A surface that mixes exposed hydrocarbon with charges of both signs poses a double problem: a binder must cover the nonpolar groups while giving each charge it buries a substitute for water. Such a site lies on a DUF5678 domain-containing protein from Myxococcia, and the binder here is an antibody Fv. Every structure and every effect on binding comes from computational prediction, not measurement.

Target: MSRAFGRGERVQWDVLRRHSDYQGLWVALNAVRYDSGIPLEGELVDVDEDLAVLCARIQSAEDTACAILFCEDKSSTARGAVRSG

Starting Fv: VH: EVQLQESGPSLVKPSQTLSLTCSVTGDSVTSRGRSWIRKFPGNKLEYMGYISSSGFLNYHPSLKSRISITRDTSKNQYYLQLNSVTTEDTATYYCASGIFAVWGAGTTVTVSS VL: DIVLTQSPATLSVTPGDSVSLSCRASQSLDILLHWYQQKSHESPRLLIKYIDMRESGIPSRFSGSGSGTDFTLSINSVETEDFGMYFCQQGLELTKTFGGGTKLEIK

The two are predicted to dock like this:
Amino acid sequence: MSRAFGRGERVQWDVLRRHSDYQGLWVALNAVRYDSGIPLEGELVDVDEDLAVLCARIQSAEDTACAILFCEDKSSTARGAVRSG
Amino acid sequence: EVQLQESGPSLVKPSQTLSLTCSVTGDSVTSRGRSWIRKFPGNKLEYMGYISSSGFLNYHPSLKSRISITRDTSKNQYYLQLNSVTTEDTATYYCASGIFAVWGAGTTVTVSS
Amino acid sequence: DIVLTQSPATLSVTPGDSVSLSCRASQSLDILLHWYQQKSHESPRLLIKYIDMRESGIPSRFSGSGSGTDFTLSINSVETEDFGMYFCQQGLELTKTFGGGTKLEIK
Repeated sequence: MSRAFGRGERVQWDVLRRHSDYQGLWVALNAVRYDSGIPLEGELVDVDEDLAVLCARIQSAEDTACAILFCEDKSSTARGAVRSG
Repeated sequence: EVQLQESGPSLVKPSQTLSLTCSVTGDSVTSRGRSWIRKFPGNKLEYMGYISSSGFLNYHPSLKSRISITRDTSKNQYYLQLNSVTTEDTATYYCASGIFAVWGAGTTVTVSS
Repeated sequence: DIVLTQSPATLSVTPGDSVSLSCRASQSLDILLHWYQQKSHESPRLLIKYIDMRESGIPSRFSGSGSGTDFTLSINSVETEDFGMYFCQQGLELTKTFGGGTKLEIK
């Protein structure tokens, strides 16, 4: 599946969460920079429509801690944030 | 426009294997997760299982010993096999994708001697 | 296993009434609660995803709310095409589960 951003690409959170390719999807980001608890940017690791499947895949690949965020076009802080350990 | 269509027998005898096909049009069968869901008499929905875009499988624990979900990218189809059926497997069977944004029309399967 | 309990089992209304359908989960779902409609002789249709996100093409009279374990589907001014079954579904676990459904019927 071809989407706007590739694995390993650093992306701005505001751009990613509002992008039509990612609306309603869960993303796993590495090396996330925050400002006052709000994600600003990170390295795209993985994407899935199903949070449980995404989490299982991240864990089986033994990736380092990722922020797992839900992509939506609301102007609030990221909701449904999950950190993989 | 993505469309899903179920096909297979409408009548299966107890102890036999129920085999259903979901034909996918407007999308590659591997581009989204693909599910089988059934509706029993009395309007109860049961998620049966799922194959993810990457091929990751999940089966409902109560079915795990007798269910198989596979896919064939060359035919753009995915399949349900349910072994050792009983009359309690009588239901309308749906294929669905996108958890569960798109649904097939459904196919009614009766398990009866 | 996550159990979803929908109430009432049947809701009888006159077109034009506003209604609320309840879904309660046996454990917290975060945002992973979705609503479906199934009319007679039709397949289920996704109405609302992630508690409150209306699916494309769904009329604005449908709205979702709730958090934690308690969720509500609201229909403002029920129309005749709205009668049928409504199901909630949890997406938190690998194994998805549905509620038992609420039948919305004409009074």

Binder residues are marked HC (heavy chain) or LC (light chain) and numbered sequentially along each chain; unmarked residues are the target's. Each trial modifies the template, the best design so far.

## Trial 1: LC 30 and 50

Threonine replaces LC Asp30, which grazes Gly80. Valine replaces LC Tyr50, which packs against Trp26 and Phe70 and hydrogen-bonds to Trp26 and, through backbone, Arg79. For this variant, predicted binding deteriorates sharply. No reliable pose emerges. Losing the well-connected aromatic ring is the likelier cause, though neither change is tested alone.

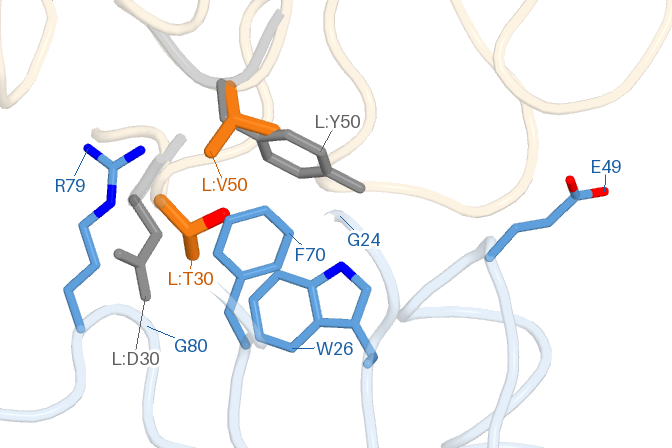
LC Tyr50 to valine and LC Asp30 to threonine, overlaid on the template's pose near Trp26, Phe70 and Gly80, with old side chains gray, new ones orange and target residues blue. Dashes in these pictures mark polar contacts in a single prediction; only those that persist from model to model count as bonds in the text.

## Trial 2: LC 52 and 94

Asparagine stands in place of LC Asp52, which forms salt bridges with Lys74 and Arg79, and proline in place of LC Leu94, which rests on Ala52 and Val53. Predicted affinity after these changes is reduced. The pose shifts, LC Asn52 manages only a hydrogen bond to Arg79, and the proline loses contact. Charge pairing and nonpolar cover probably both suffer.

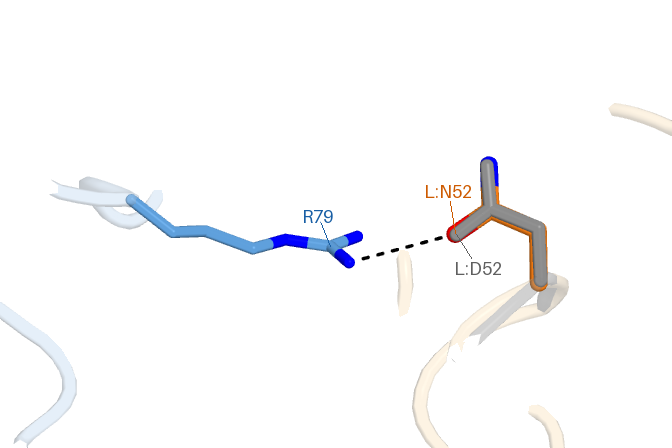
LC Asp52 to asparagine beside Arg79, with the template overlaid on the new pose.

## Trial 3: HC 50 and LC 31

Leucine replaces HC Tyr50, which hydrogen-bonds to Glu49 and packs against Val53. Tryptophan replaces LC Ile31, which lies against Trp26, Phe70 and Arg79. Given these changes, binding is expected to be essentially unaltered, and the template stays. The leucine still covers Val53, while the tryptophan trades Phe70 for Gly80. Nonpolar bulk seems to suffice at both positions.

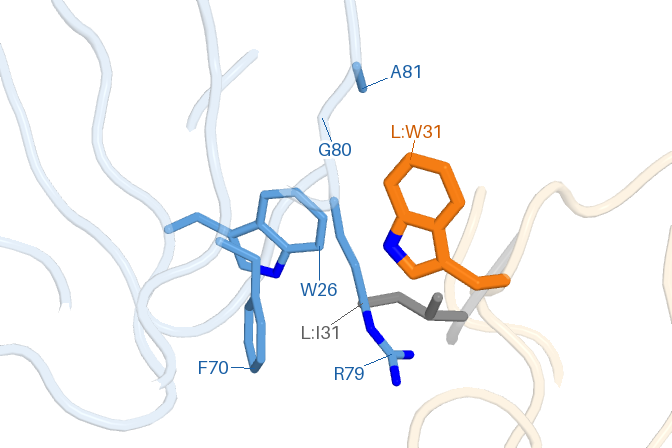
LC Ile31 to tryptophan among Trp26, Phe70, Arg79 and Gly80.

## Trial 4: HC 31 and 32

Arginine replaces HC Ser31, which has no steady contact, and aspartate replaces HC Arg32, which brushes Glu49. Modelled binding falls far below the template's. The complex has no dependable pose, but a carboxylate placed near Glu49 would plausibly be repelled.

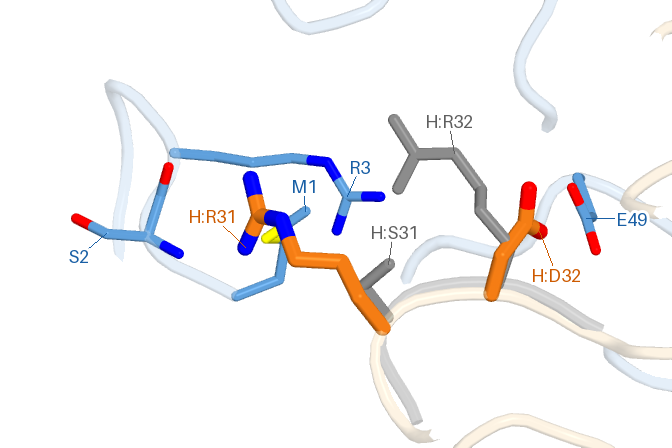
HC Arg32 to aspartate and HC Ser31 to arginine, overlaid on the template's pose near Arg3 and Glu49.

## Trial 5: LC 52 and 93

Threonine replaces LC Asp52, the partner of Lys74 and Arg79, and tyrosine replaces LC Glu93, at the edge of Ala52. The variant is probably much looser than the template. It finds no convincing pose. As with asparagine, a neutral side chain presumably cannot compensate the basic pair, although the tyrosine may contribute.

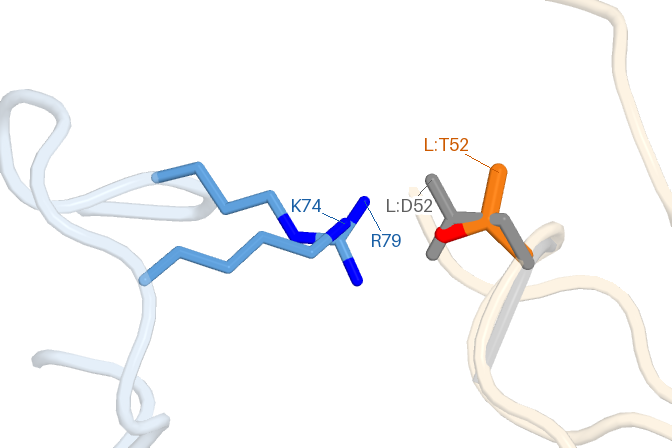
LC Asp52 to threonine, overlaid on the template's pose beside Lys74 and Arg79.

## Trial 6: HC 33 and 58

Histidine stands in place of HC Gly33, which makes a backbone hydrogen bond to Glu49, and tyrosine in place of HC Asn58, which has no lasting contact. With these changes the predicted complex strengthens, and this becomes the template. HC His33 keeps the backbone bond, packs against Glu49 and adds a hydrogen bond to Asp48. Since the tyrosine stays clear of the target, an imidazole donor among acids is the likelier explanation.

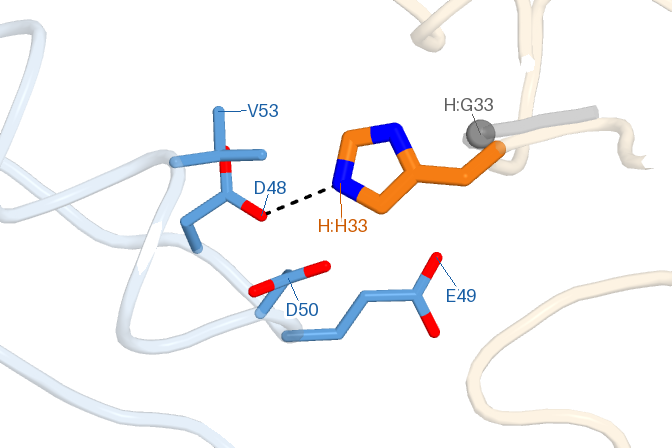
HC Gly33 to histidine beside Asp48, Glu49, Asp50 and Val53.

## Trial 7: HC 32 and LC 91

Valine replaces HC Arg32, now salt-bridged to Glu49, and alanine replaces LC Gly91, which skims Asp50. For this variant, binding probably deteriorates severely. The valine makes no steady contact, the alanine only grazes Ala52, and HC His33 loses its hydrogen bonds to Asp48 and Glu49. The salt bridge may help hold the histidine in position.

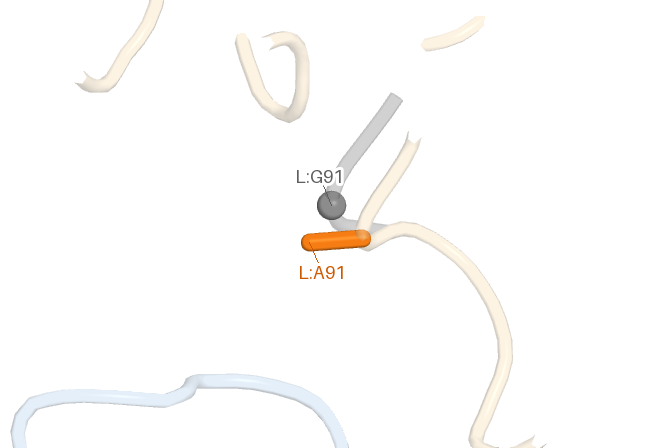
LC Gly91 to alanine, with no target residue near enough to draw.

## Trial 8: LC 91 and 94

Arginine replaces LC Gly91, bordering Asp50, and phenylalanine replaces LC Leu94, which covers Ala52 and Val53. Computed affinity afterwards is greatly reduced. No trustworthy pose remains. Although arginine could complement Asp50, either larger side chain may crowd the target's helix.

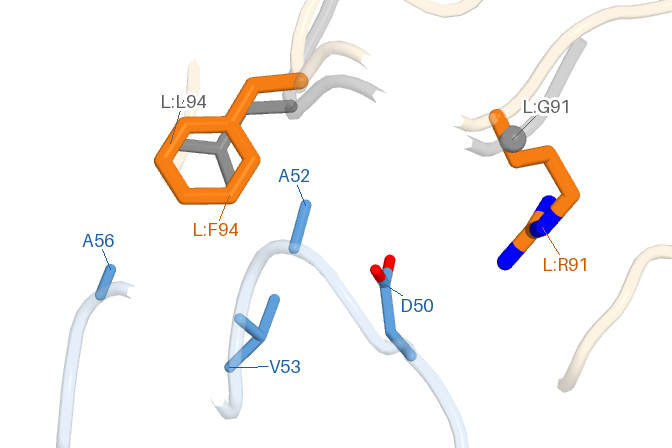
LC Leu94 to phenylalanine and LC Gly91 to arginine, overlaid on the template's pose near Asp50, Ala52 and Val53.

## Trial 9: HC 56 and LC 32

Serine replaces HC Phe56, which initially lay on Val53 and Ala56 but now has no steady contact. Valine replaces LC Leu32, which packs against Trp26 and Leu51. Given these changes, binding is expected to improve, and both are carried forward. The serine makes no contact, and the valine only brushes Trp26 and Leu51. HC His33 exchanges its Glu49 contacts for packing on Asp48 and Val53, while LC Tyr50 gains a hydrogen bond to the Glu49 backbone. Smaller side chains perhaps let these neighbors settle.

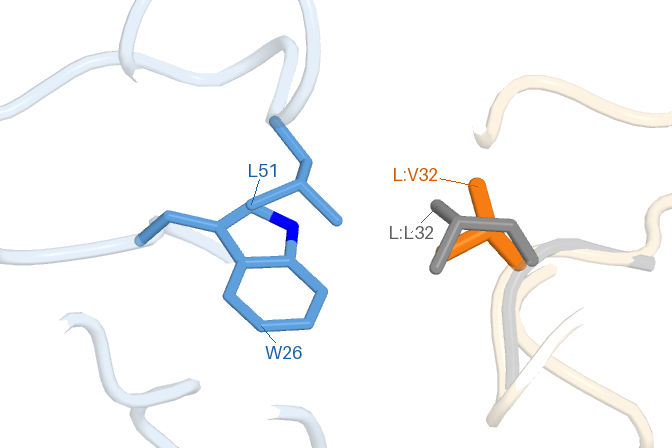
LC Leu32 to valine beside Trp26 and Leu51.

## Trial 10: HC 33 and LC 94

Threonine replaces HC His33, which engages Asp48 and Val53, and aspartate replaces LC Leu94, over Ala52 and Val53. Predicted binding drops well below the template's. The Fv docks differently, with HC Thr33 hydrogen-bonded to the Ser20 backbone and LC Asp94 near the like charge of Asp21. Threonine may be too short for Asp48, and aspartate too polar for the helix.

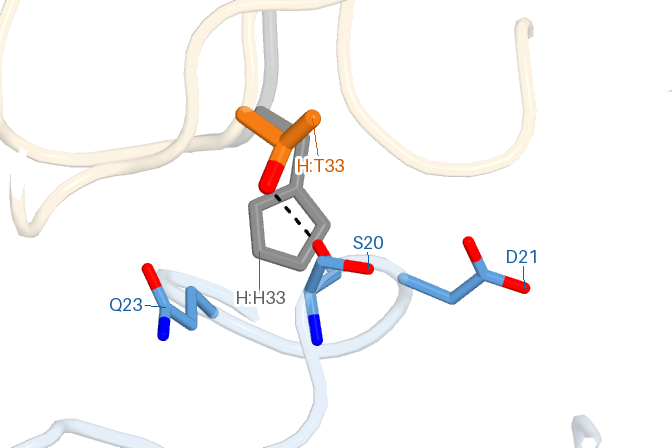
HC His33 to threonine near Ser20, Asp21 and Gln23, with the template overlaid on the new pose.

## Trial 11: HC 32 and LC 96

Methionine stands in place of HC Arg32 and threonine in place of LC Lys96, which pair with Glu49 and Asp50 respectively. This variant is probably far looser than the template. No pose can be assigned with confidence, likely because the acidic loop loses both countercharges.

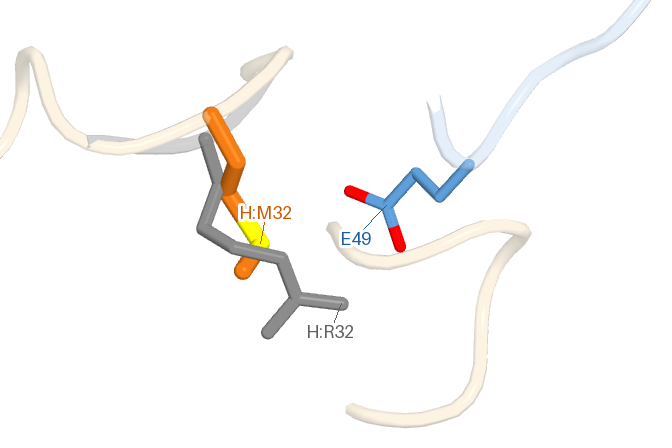
HC Arg32 to methionine, overlaid on the template's pose beside Glu49.

## Trial 12: HC 50 and LC 30

Phenylalanine replaces HC Tyr50, now touching only Val53. Tyrosine replaces LC Asp30, which now lies against Gly80 and Ala81 and hydrogen-bonds to the latter's backbone. The modelled complex holds about as well as before, and the template is retained. HC Phe50 covers Val53, suggesting again that the hydroxyl is dispensable. LC Tyr30 packs against Val82, perhaps offsetting its lost contacts.

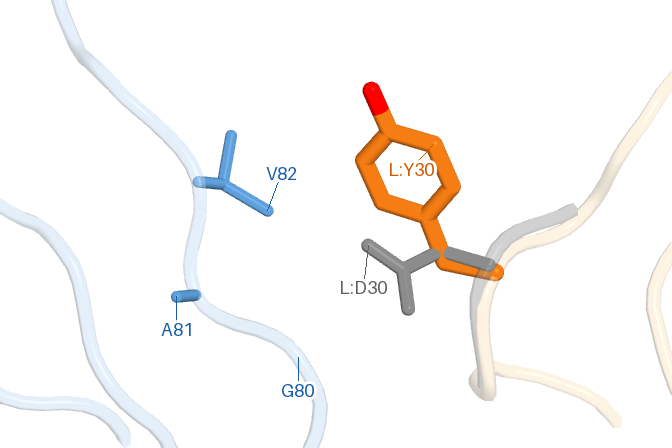
LC Asp30 to tyrosine near Gly80, Ala81 and Val82.

## Trial 13: LC 31 and 96

Glutamate replaces LC Ile31, nestled among Trp26, Phe70, Arg79 and Gly80, and valine replaces LC Lys96, the partner of Asp50. Predicted binding deteriorates greatly. LC Glu31 forms a salt bridge with Arg79 but abandons the aromatic rings, the valine loses contact, and LC Asp52 releases Lys74. The new ion pair apparently cannot repay these losses.

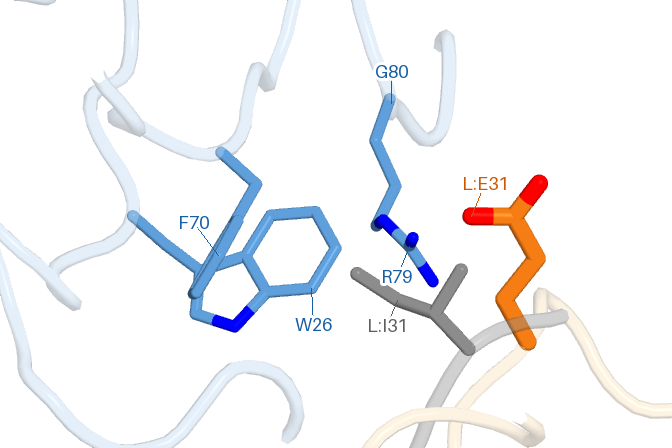
LC Ile31 to glutamate among Trp26, Phe70, Arg79 and Gly80.

## Trial 14: LC 52 and 94

Arginine replaces LC Asp52, opposite Lys74 and Arg79, and isoleucine replaces LC Leu94, against Ala52 and Val53. Expected affinity after these changes is much reduced. No credible pose forms. Repulsion among positive charges is the probable cause, and it obscures whether isoleucine is tolerated.

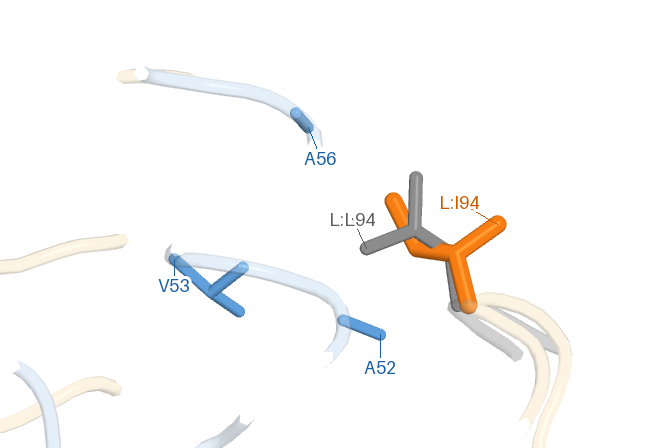
LC Leu94 to isoleucine, overlaid on the template's pose near Ala52, Val53 and Ala56.

## Trial 15: LC 92 and 94

Proline replaces LC Leu92, which lightly touches Leu51, Ala52 and Arg83, and glutamate replaces LC Leu94, on Ala52 and Val53. Given these changes, binding is expected to be greatly diminished. The pose is unresolved. Glutamate would press a charge against hydrocarbon, and proline may distort the binder's loop.

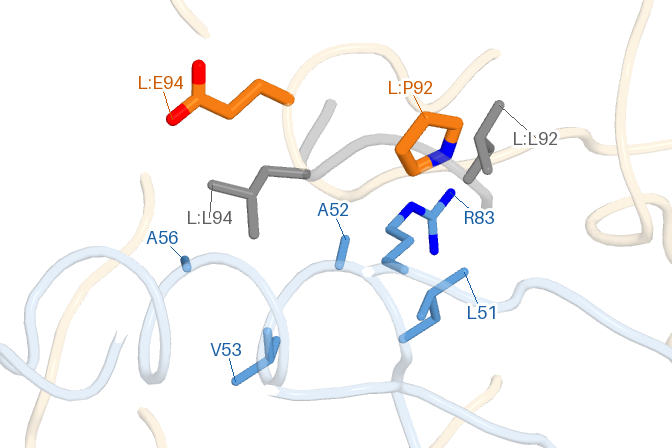
LC Leu94 to glutamate and LC Leu92 to proline, overlaid on the template's pose near Leu51, Ala52, Val53 and Arg83.

## Trial 16: HC 33 and LC 92

Phenylalanine stands in place of HC His33, which hydrogen-bonds to Asp48 and packs against it and Val53. Methionine replaces the peripheral LC Leu92. Predicted binding is down relative to the template. The methionine keeps the same faint contacts, while HC Phe33 lies against Glu49 and Asp50 without bonding to Asp48. A ring alone seems insufficient among these acids.

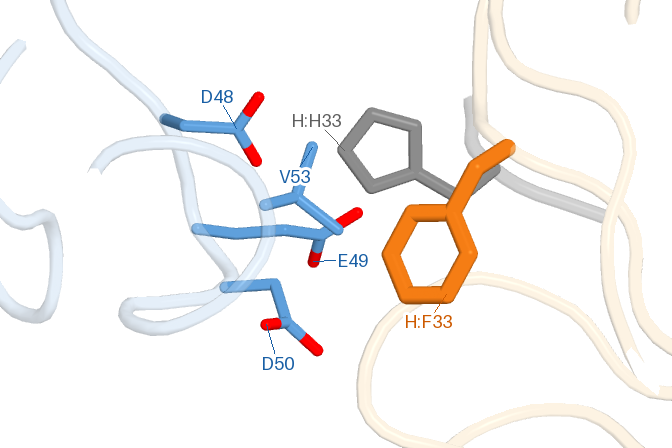
HC His33 to phenylalanine beside Asp48, Glu49, Asp50 and Val53.

## What the site asks of a binder

The best design comes from trial 9. It carries HC His33, HC Ser56, HC Tyr58 and LC Val32, and is predicted to bind far better than the starting Fv.

Final Fv: VH: EVQLQESGPSLVKPSQTLSLTCSVTGDSVTSRHRSWIRKFPGNKLEYMGYISSSGSLYYHPSLKSRISITRDTSKNQYYLQLNSVTTEDTATYYCASGIFAVWGAGTTVTVSS VL: DIVLTQSPATLSVTPGDSVSLSCRASQSLDIVLHWYQQKSHESPRLLIKYIDMRESGIPSRFSGSGSGTDFTLSINSVETEDFGMYFCQQGLELTKTFGGGTKLEIK

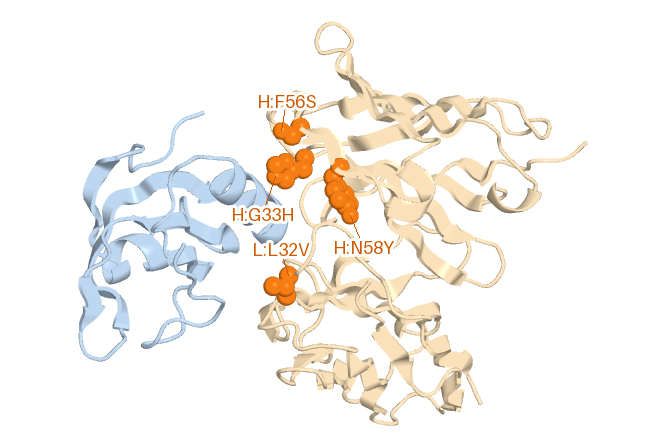
The final complex, with the target pale blue, the binder pale orange and side chains that differ from the start as orange spheres.

Because changes come in pairs, individual preferences remain inferences. The predictions favor matched charges: HC Arg32 for Glu49, LC Lys96 for Asp50, and LC Asp52 for Lys74 and Arg79, with HC His33 offering a hydrogen bond to Asp48. They also favor nonpolar cover, from LC Tyr50 and LC Ile31 over Trp26 and Phe70, and from LC Leu94 over Ala52 and Val53. HC 50 tolerates leucine or phenylalanine, LC 30 and LC 31 can take large rings, and HC 56 and LC 32 suit smaller side chains. The predictions disfavor neutralizing or reversing the paired charges, setting carboxylates against the nonpolar patches, stripping the ring from LC 50, and enlarging LC Gly91.